The target is 5-formyltetrahydrofolate cyclo-ligase from Eubacteriales: MGISVTSKADLRKKVLELRKNLTEEETAGWDQAICQKIKNLGLEKQYGTIYCYISVRGETGTEALIRWYLEQGLKVAVPRVKGREMAFYYIDCFEDLEPGCFGIPEPKKSCMTAEETDAPVIVPGVAFSERFERTGYGAGYYDRFFEKEPQHRKIAICYDFQIAEAIAVDQYDVLMDQIITPGRELSRL

The starting design is a 66-residue minibinder: SAEALLRKYGSGELAEKAIEKLRENADDPILAENFADSLEALVEEDGMPADEAIRIIMDLLFNGWQ

This is the structural model for those sequences.
Amino acid sequence: MGISVTSKADLRKKVLELRKNLTEEETAGWDQAICQKIKNLGLEKQYGTIYCYISVRGETGTEALIRWYLEQGLKVAVPRVKGREMAFYYIDCFEDLEPGCFGIPEPKKSCMTAEETDAPVIVPGVAFSERFERTGYGAGYYDRFFEKEPQHRKIAICYDFQIAEAIAVDQYDVLMDQIITPGRELSRL
Amino acid sequence: SAEALLRKYGSGELAEKAIEKLRENADDPILAENFADSLEALVEEDGMPADEAIRIIMDLLFNGWQ
């Protein structure tokens, strides 16, 4: 299940190669399993808001999860990039999104900034480890965000093949609190 | 166009690398559109140095979102 490589760049390349051959049929079941495991956490009973990324092709899908939390009356905030910074903004529906940077839908500029610095965050990435290490796409947006707002509960989601035995990270890289895959639930909480 | 913006803003070697990648992926015209839109947003709207923006976009569009 894990992948062993010599550097972050090599690990990212290997994982992204595996991801690009996935079909929607293969991932639909995996996305549903992850979604159910997250729902079972009961976050809507513990928090007023969830921060969640808008998935694009190859990422663990988040649309169903976001729609479900909105239906439960939970506030949902999604990211928008400006320069090197990322912040989260409330949406009420997917029509609040517009085409954004990097081909990722982003909240319209009229959307209000989310200010809950301890809200749970659904975290994307390219690879994670059983030691809760994470490597993303190389731009550092989540690392900088968590450096500024370290109190968030960090819930990573990914497919099982994205779990490596170890990831060569800096001693200052942010660890995840939980990792949820179709087959696994890992937690430091 | 993405190639025109790259020639306008990027340093020669980096611009040439980016153009080569766009041409290798010419069967995906949405990729070029996303590149151009991202470069305009980061450089013109947000004031990011152009070569930095190009490196970020190259990472995210060619290494991460497929």
């Amino acid at each position: 299940m894990g992948i062993s490589v010599t550097s972050k760049a090599d690990l990212r390349k290997k994982v992204l190669e595996l991801r690009k051959n996935l079909t929607e049929e293969e991932t639909a079941g995996w996305d549903q399993a992850i979604c159910q495991k997250i729902k079972n956490l009961g976050l809507e009973k513990q928090y007023g808001t969830i921060y969640c990324y808008i998935s694009v092709r190859g990422e663990t899908g988040t649309e169903a999860l976001i729609r479900w939390y909105l239906e439960q009356g939970l506030k949902v905030a999604v990211p928008r990039v400006k320069g090197r910074e990322m912040a989260f903004y409330y949406i009420d529906c997917f029509e609040d999104l517009e085409p954004g940077c990097f081909g990722i839908p982003e909240p319209k500029k009229s959307c209000m900034t989310a200010e809950e610095t301890d809200a749970p965050v659904i975290v994307p990435g390219v690879a994670f480890s059983e030691r809760f290490e994470r490597t993303g796409y190389g731009a550092g947006y989540y690392d900088r965000f968590f450096e500024k707002e370290p109190q968030h509960r960090k819930i990573a989601i990914c497919y099982d093949f994205q779990i490596a035995e170890a990831i060569a990270v800096d001693q200052y890289d942010v660890l995840m609190d939980q990792i949820i895959t179709p087959g696994r639930e890992l937690s430091r909480l | 166009s993405a190639e025109a913006l790259l020639r306008k803003y990027g340093s020669g070697e980096l611009a040439e690398k980016a153009i080569e990648k766009l041409r290798e992926n010419a069967d995906d015209p949405i990729l070029a559109e996303n590149f151009a839109d991202s470069l305009e947003a980061l450089v013109e709207e947000d004031g990011m140095p152009a070569d930095e923006a190009i490196r970020i976009i190259m990472d995210l569009l060619f290494n991460g979102w497929q």

The site spans the target's strand residues R80 to K82, C101, G103 and E106, and loops carrying G83, R84, F102 and Y137 to A139. The binder faces it with helices 3 and 4. All structures and outcomes here come from computation, not experiment. Each mutant is compared with the parent sequence, meaning the best design so far.

Q: What is the impact of L60I/N63P/W65F on predicted binding strength?

A: Predicted binding strength increases. On binder helix 4, I60 keeps leucine's contacts with target F102 and A139 but gives up Y137. The binder's loop proline, P63, picks up that tyrosine while still touching target L16. Binder W65 only grazes target V56 and R57, and F65 has no lasting partner. Proline may steady the loop, but no single replacement can take the credit. All three enter the parent sequence.

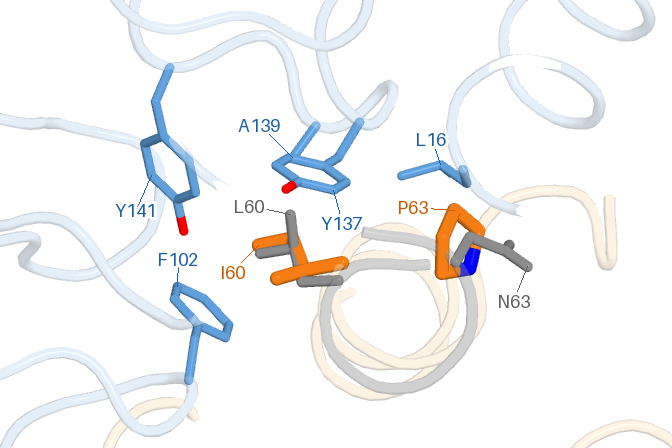
L60I and N63P near target L16, F102, Y137 and A139, with old side chains gray, new ones orange and target residues blue. Only one of the repeated predictions is pictured each time, with dashes for its possible hydrogen bonds; the text counts only contacts that most of the models share.

Q: Does A41R improve predicted binding to the target?

A: Yes, the predicted gain is large. Alanine at this position on binder helix 3 makes no consistent contact. Arginine reaches across to form a salt bridge with target E106, hydrogen bond to the backbone of V81 and lie against C101. These gains apparently outweigh having the positive charge of target R80 nearby. R41 is carried forward.

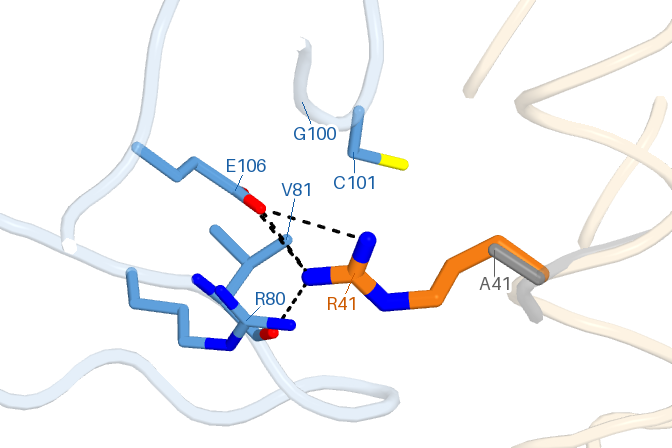
A41R beside target R80, V81, C101 and E106.

Q: Is the I56Y mutant expected to bind the target more tightly than the parent sequence?

A: No; predicted binding is far weaker. I56, on binder helix 4, rests against target F102. Tyrosine leaves that ring and meets target R84, A139 and Y141 instead. Binder S38 also loses its packing against target F102, as does binder R41 against target C101, suggesting that the bulky ring disturbs the fit of helix 3. I56 stays.

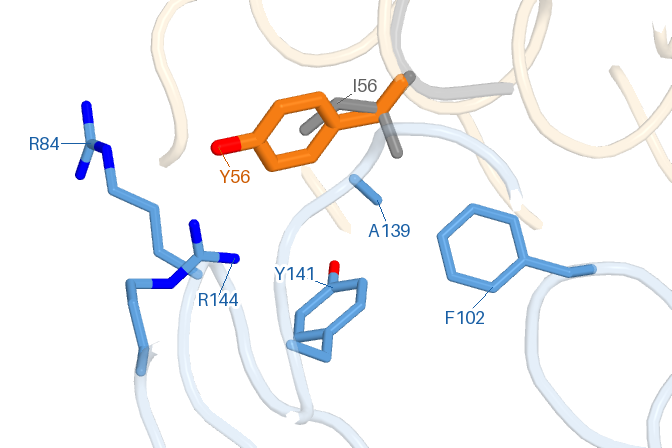
I56Y among target R84, F102, A139 and Y141.

Q: Is R41S likely to make the binder stickier toward the target?

A: No, it is predicted to be much less sticky. Serine only brushes target C101, and arginine's bonds to target E106 and the V81 backbone disappear. Serine is polar, but like alanine it seems too short to span this gap. The parent sequence keeps R41.

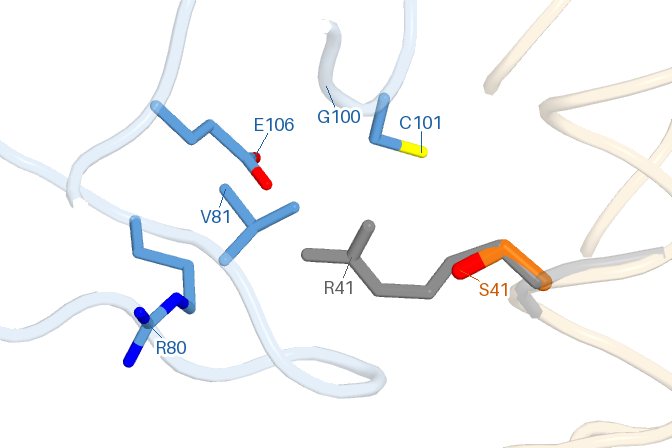
R41S with target R80, V81, C101 and E106.

Q: How does N34D/E52W/P63I affect computed binding strength?

A: Computed binding strength decreases. On binder helix 3, D34 stays against target F102 and G103 and adds a salt bridge to target R57. On helix 4, W52 still touches target R84 but cannot pair with its charge as glutamate does. In the binder's loop, I63 keeps target L16 and trades Y137 for R12. The losses may outweigh the new salt bridge, and none of the replacements is kept.

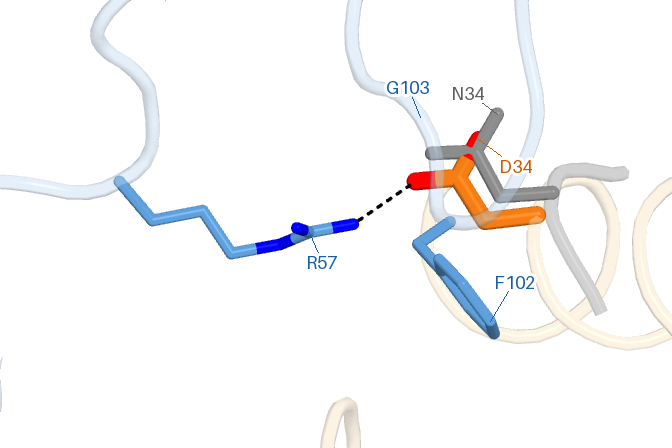
N34D near target R57, F102 and G103.

Q: Does I57Q improve modelled binding?

A: No, it makes modelled binding far worse. Glutamine on binder helix 4 still touches target F102, as isoleucine does, but the surrounding packing loosens: binder S38 loses it with target F102, binder L42 with target G83, and binder I60 with target A139. A polar amide probably fits poorly in this hydrophobic cluster. I57 remains.

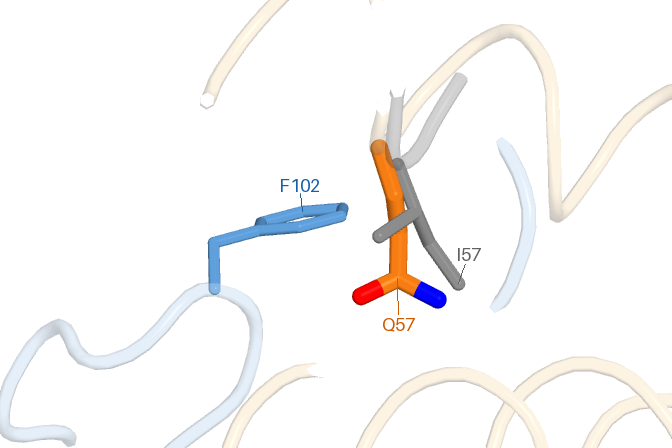
I57Q next to target F102.

Q: Should the M48L/I60M/F65W mutant bind more tightly than the parent sequence?

A: Yes, it is predicted to bind more tightly. In the binder's loop, L48 covers target G83 and R84 just as methionine does. On helix 4, M60 holds target F102 and A139 and adds Y137, while neighboring binder D59 gains contact with target G138. The restored binder W65, like F65, has no stable partner. Flexible methionine may fill the space between the aromatic rings better, though its effect is not isolated. All three replacements are carried forward.

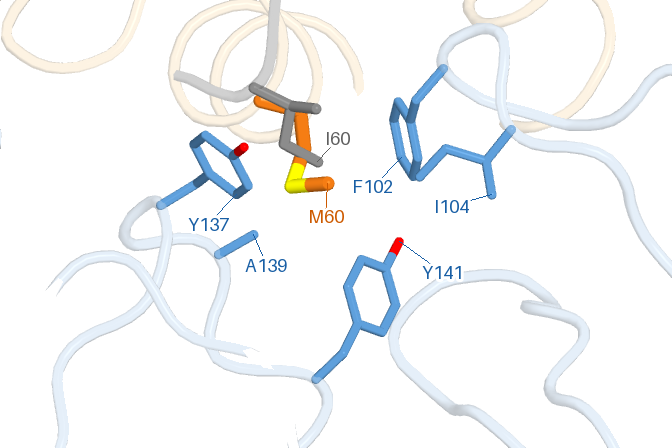
I60M among target F102, I104, Y137, A139 and Y141.

Q: Is D46E/E52P/P63R likely to make the binder stickier?

A: No, it is expected to be less sticky. E46 on binder helix 3 preserves the contacts with target K82 and G83, and binder R63 preserves those with target L16 and Y137. The visible loss is at binder position 52, where proline gives up both packing and a salt bridge with target R84. Proline also lacks a backbone amide hydrogen and might unsettle helix 4. The parent sequence stands.

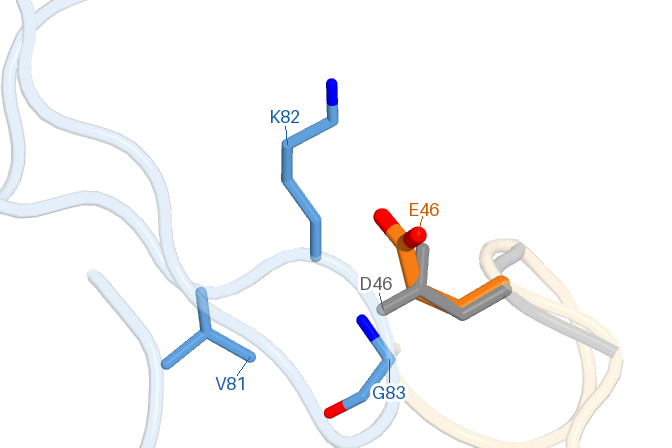
D46E beside target V81, K82 and G83.

Q: What does L48Q do to predicted binding strength?

A: Predicted binding strength falls. Leucine in this binder loop touches target G83 and R84, whereas glutamine keeps only G83. Methionine also reaches both, so a nonpolar side chain may be the better companion for the hydrocarbon stem of that arginine. L48 is retained.

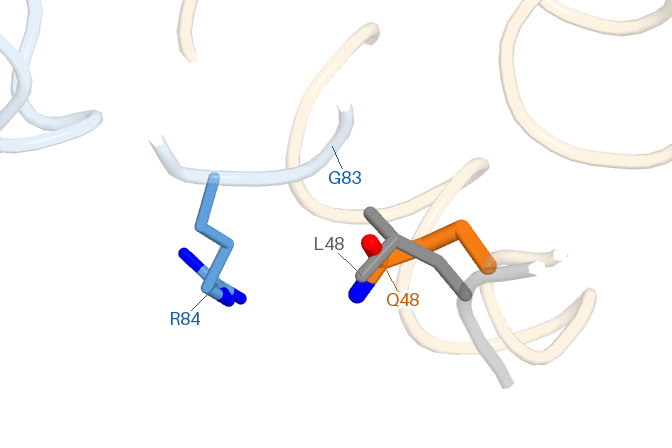
L48Q near target G83 and R84.

Q: Does D46E alone improve binding to the target?

A: No, the prediction is roughly neutral. Either acid lies against target K82 and G83 and hydrogen bonds to the G83 backbone, so the extra methylene seems to matter little. This points to E52P, P63R or both as the likely source of the decline in D46E/E52P/P63R. The parent sequence keeps D46.

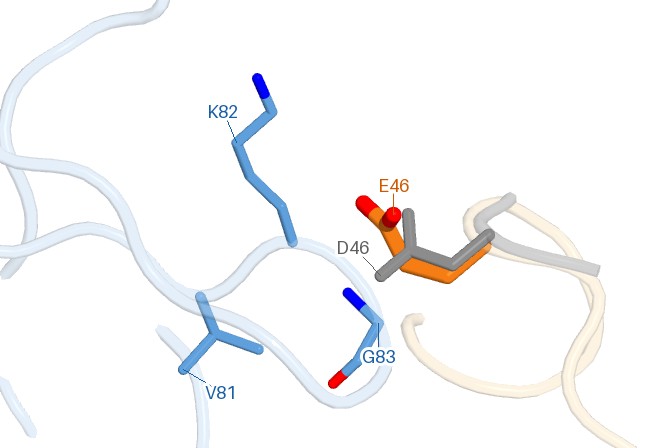
D46E with target V81, K82 and G83.

Q: Is the R41M/L42M/E45F mutant expected to hold the target more tightly than the parent sequence?

A: No; predicted binding is much weaker. The mutant cannot be placed reliably on the target, so its contacts are unknown. In the parent sequence, binder R41 and E45 form salt bridges with target E106 and K109 respectively, and binder L42 nestles against target G83, C101 and F102. Removing both charges from helix 3 is a plausible cause. The mutant is set aside.

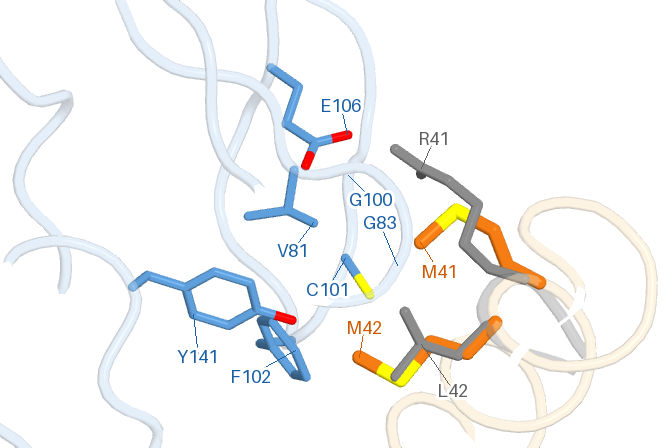
R41M and L42M, with the mutant laid onto the parent's pose, near target G83, C101, F102 and E106.

Q: Is D28N/L42E/D46E likely to give a stickier binder?

A: No, it is modelled as far less sticky. Binder E42 keeps only target C101, losing leucine's hold on G83 and F102. Binder E46 gains a salt bridge to target K82 but loses G83, and binder loop position 28 stays unengaged. Binder L48 and E52 both let go of target R84, while binder I56 picks up target G83 and R84. Since D46E alone is neutral, a charge in the hydrophobic seat of L42 is the likeliest cause of this rearrangement. Nothing is carried forward.

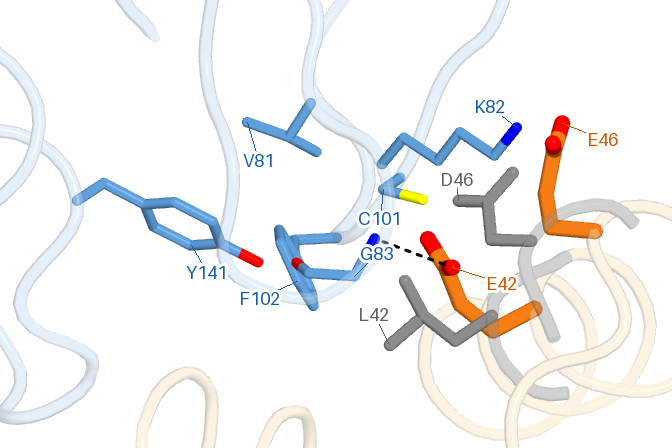
L42E and D46E beside target K82, G83, C101 and F102.

Q: What is the impact of L61P on computed binding strength?

A: Computed binding strength drops sharply. L61 on binder helix 4 leans on target F102, while proline meets target Y137 instead. Binder F62 now touches target F102, but binder S38, L42 and D59 lose their packing with target F102, G83 and G138 respectively. Proline probably distorts the helix and shifts the interface. L61 stays.

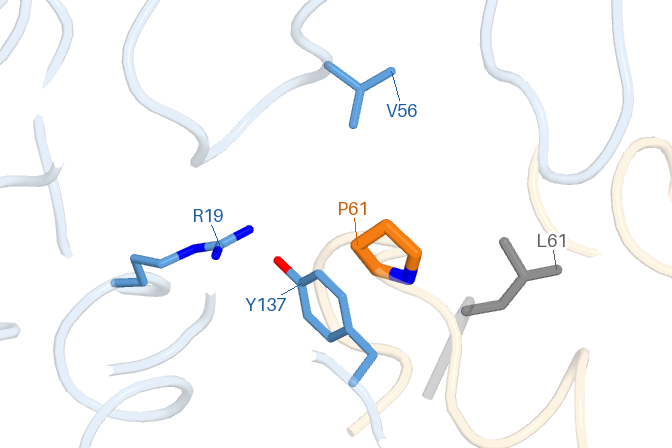
L61P, with the old binder laid onto the new pose, near target R19, V56 and Y137.

Q: Does D28T/D46R/D59N improve predicted binding?

A: No, it makes predicted binding far worse. No trustworthy arrangement of the complex emerges, leaving only the old contacts as clues. Binder D28 has no regular partner, binder D59 touches target G138, and binder D46 sits against target K82 and G83. Arginine at position 46 could crowd that spot or repel the lysine, which would fit with both acids being tolerated. The parent sequence is unchanged.

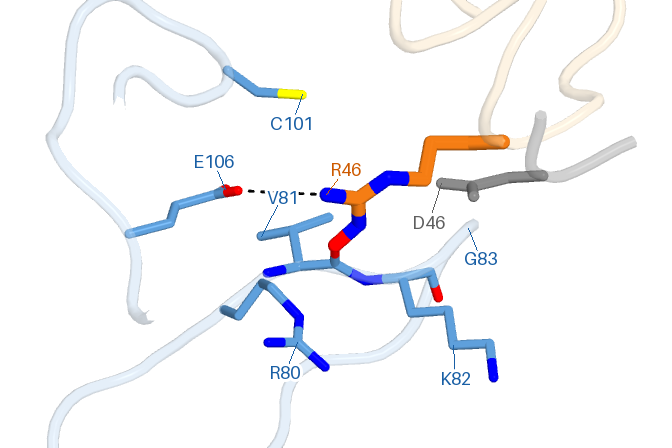
D46R among target R80, V81, K82 and G83.

Q: Does the D37Q/D59N/L61F mutant bind more tightly than the parent sequence in the prediction?

A: No, predicted binding is essentially unchanged. Position 37 on binder helix 3 makes no persistent contact either way. Binder N59 stays against target G138 and adds a hydrogen bond to its backbone, while binder F61 takes over leucine's contact with target F102. A different hydrophobic side chain seems acceptable there, and the extra hydrogen bond brings no net gain in this combination. These replacements are not adopted.

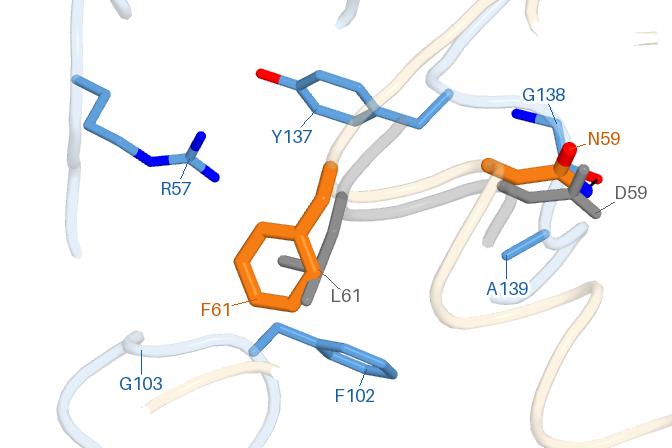
D59N and L61F near target F102, Y137 and G138.

Q: Is L42I/I56L/D59Q likely to make the binder stickier toward the target?

A: No, it is predicted to be less sticky. Binder I42 keeps target C101 and F102 but loses G83. Binder L56 keeps target Y141 but leaves F102 for R84 and A139, much as tyrosine does. Binder Q59 only skims target Y137 and G138, where aspartate rests against G138. The effects cannot be separated, but they suggest that shape matters even between leucine and isoleucine. The parent sequence stands.

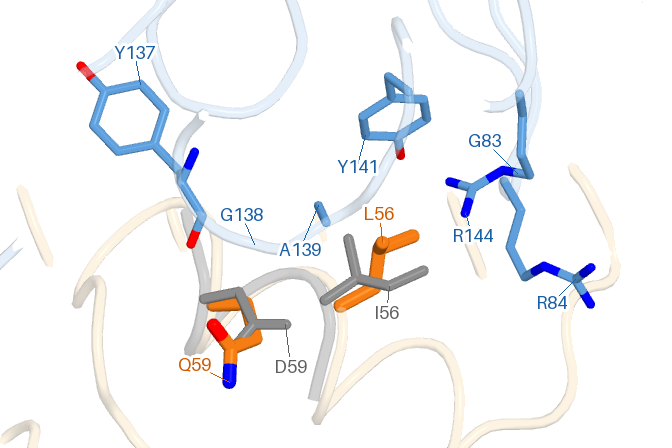
I56L and D59Q among target R84, Y137, G138, A139 and Y141.

Q: How does D28I affect predicted binding strength?

A: Predicted binding strength is about the same. Neither aspartate nor isoleucine at this binder loop position keeps in contact with the target, which probably explains why so large a change in chemistry matters so little. D28 stays.

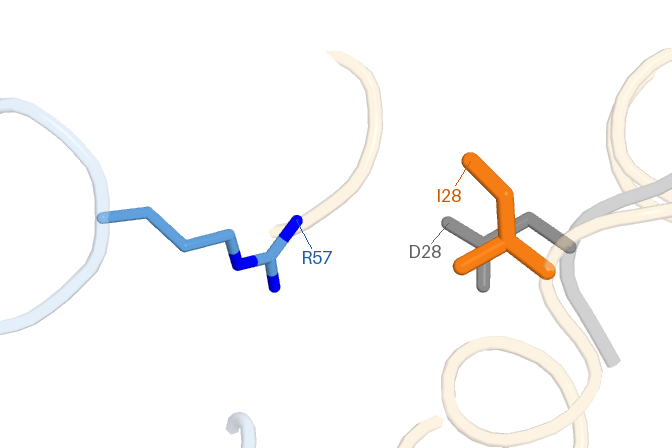
D28I shown with target R57.

The best design overall is the M48L/I60M/F65W mutant, which is predicted to bind far better than the start. Its net replacements from the starting design are A41R/M48L/L60M/N63P, and its sequence is: SAEALLRKYGSGELAEKAIEKLRENADDPILAENFADSLERLVEEDGLPADEAIRIIMDMLFPGWQ

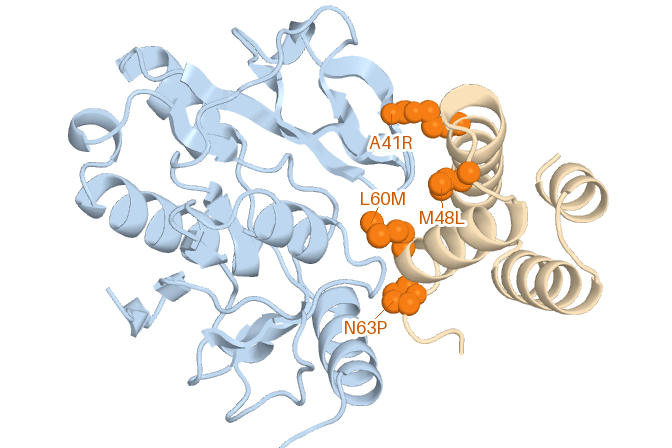
The whole final complex, with the target pale blue, the binder pale orange and side chains that differ from the start as orange spheres.

The predictions favor a hydrophobic cluster around target F102, built from binder L42, I56, M60 and L61, with binder S38 hydrogen bonding to that phenylalanine's backbone. Isoleucine is strongly preferred over glutamine at binder position 57, perhaps as support for the cluster. Binder M60 and P63 extend the nonpolar surface to target Y137, though each arrives alongside other replacements.

Around that center, the predictions favor matched charges. The clearest case is binder R41, long enough to reach target E106 and the V81 backbone. Acids at binder positions 45, 46 and 52 face target K109, K82 and R84 respectively, and a nonpolar residue at binder position 48 covers target G83 and R84.

On the binder, the predictions argue against a short side chain at 41, tyrosine at 56, glutamine at 48 or 57, and proline at 61. With less certainty, since the evidence comes from combined replacements, they also disfavor an acid at 42, a positive charge at 46 and the loss of the acid at 52.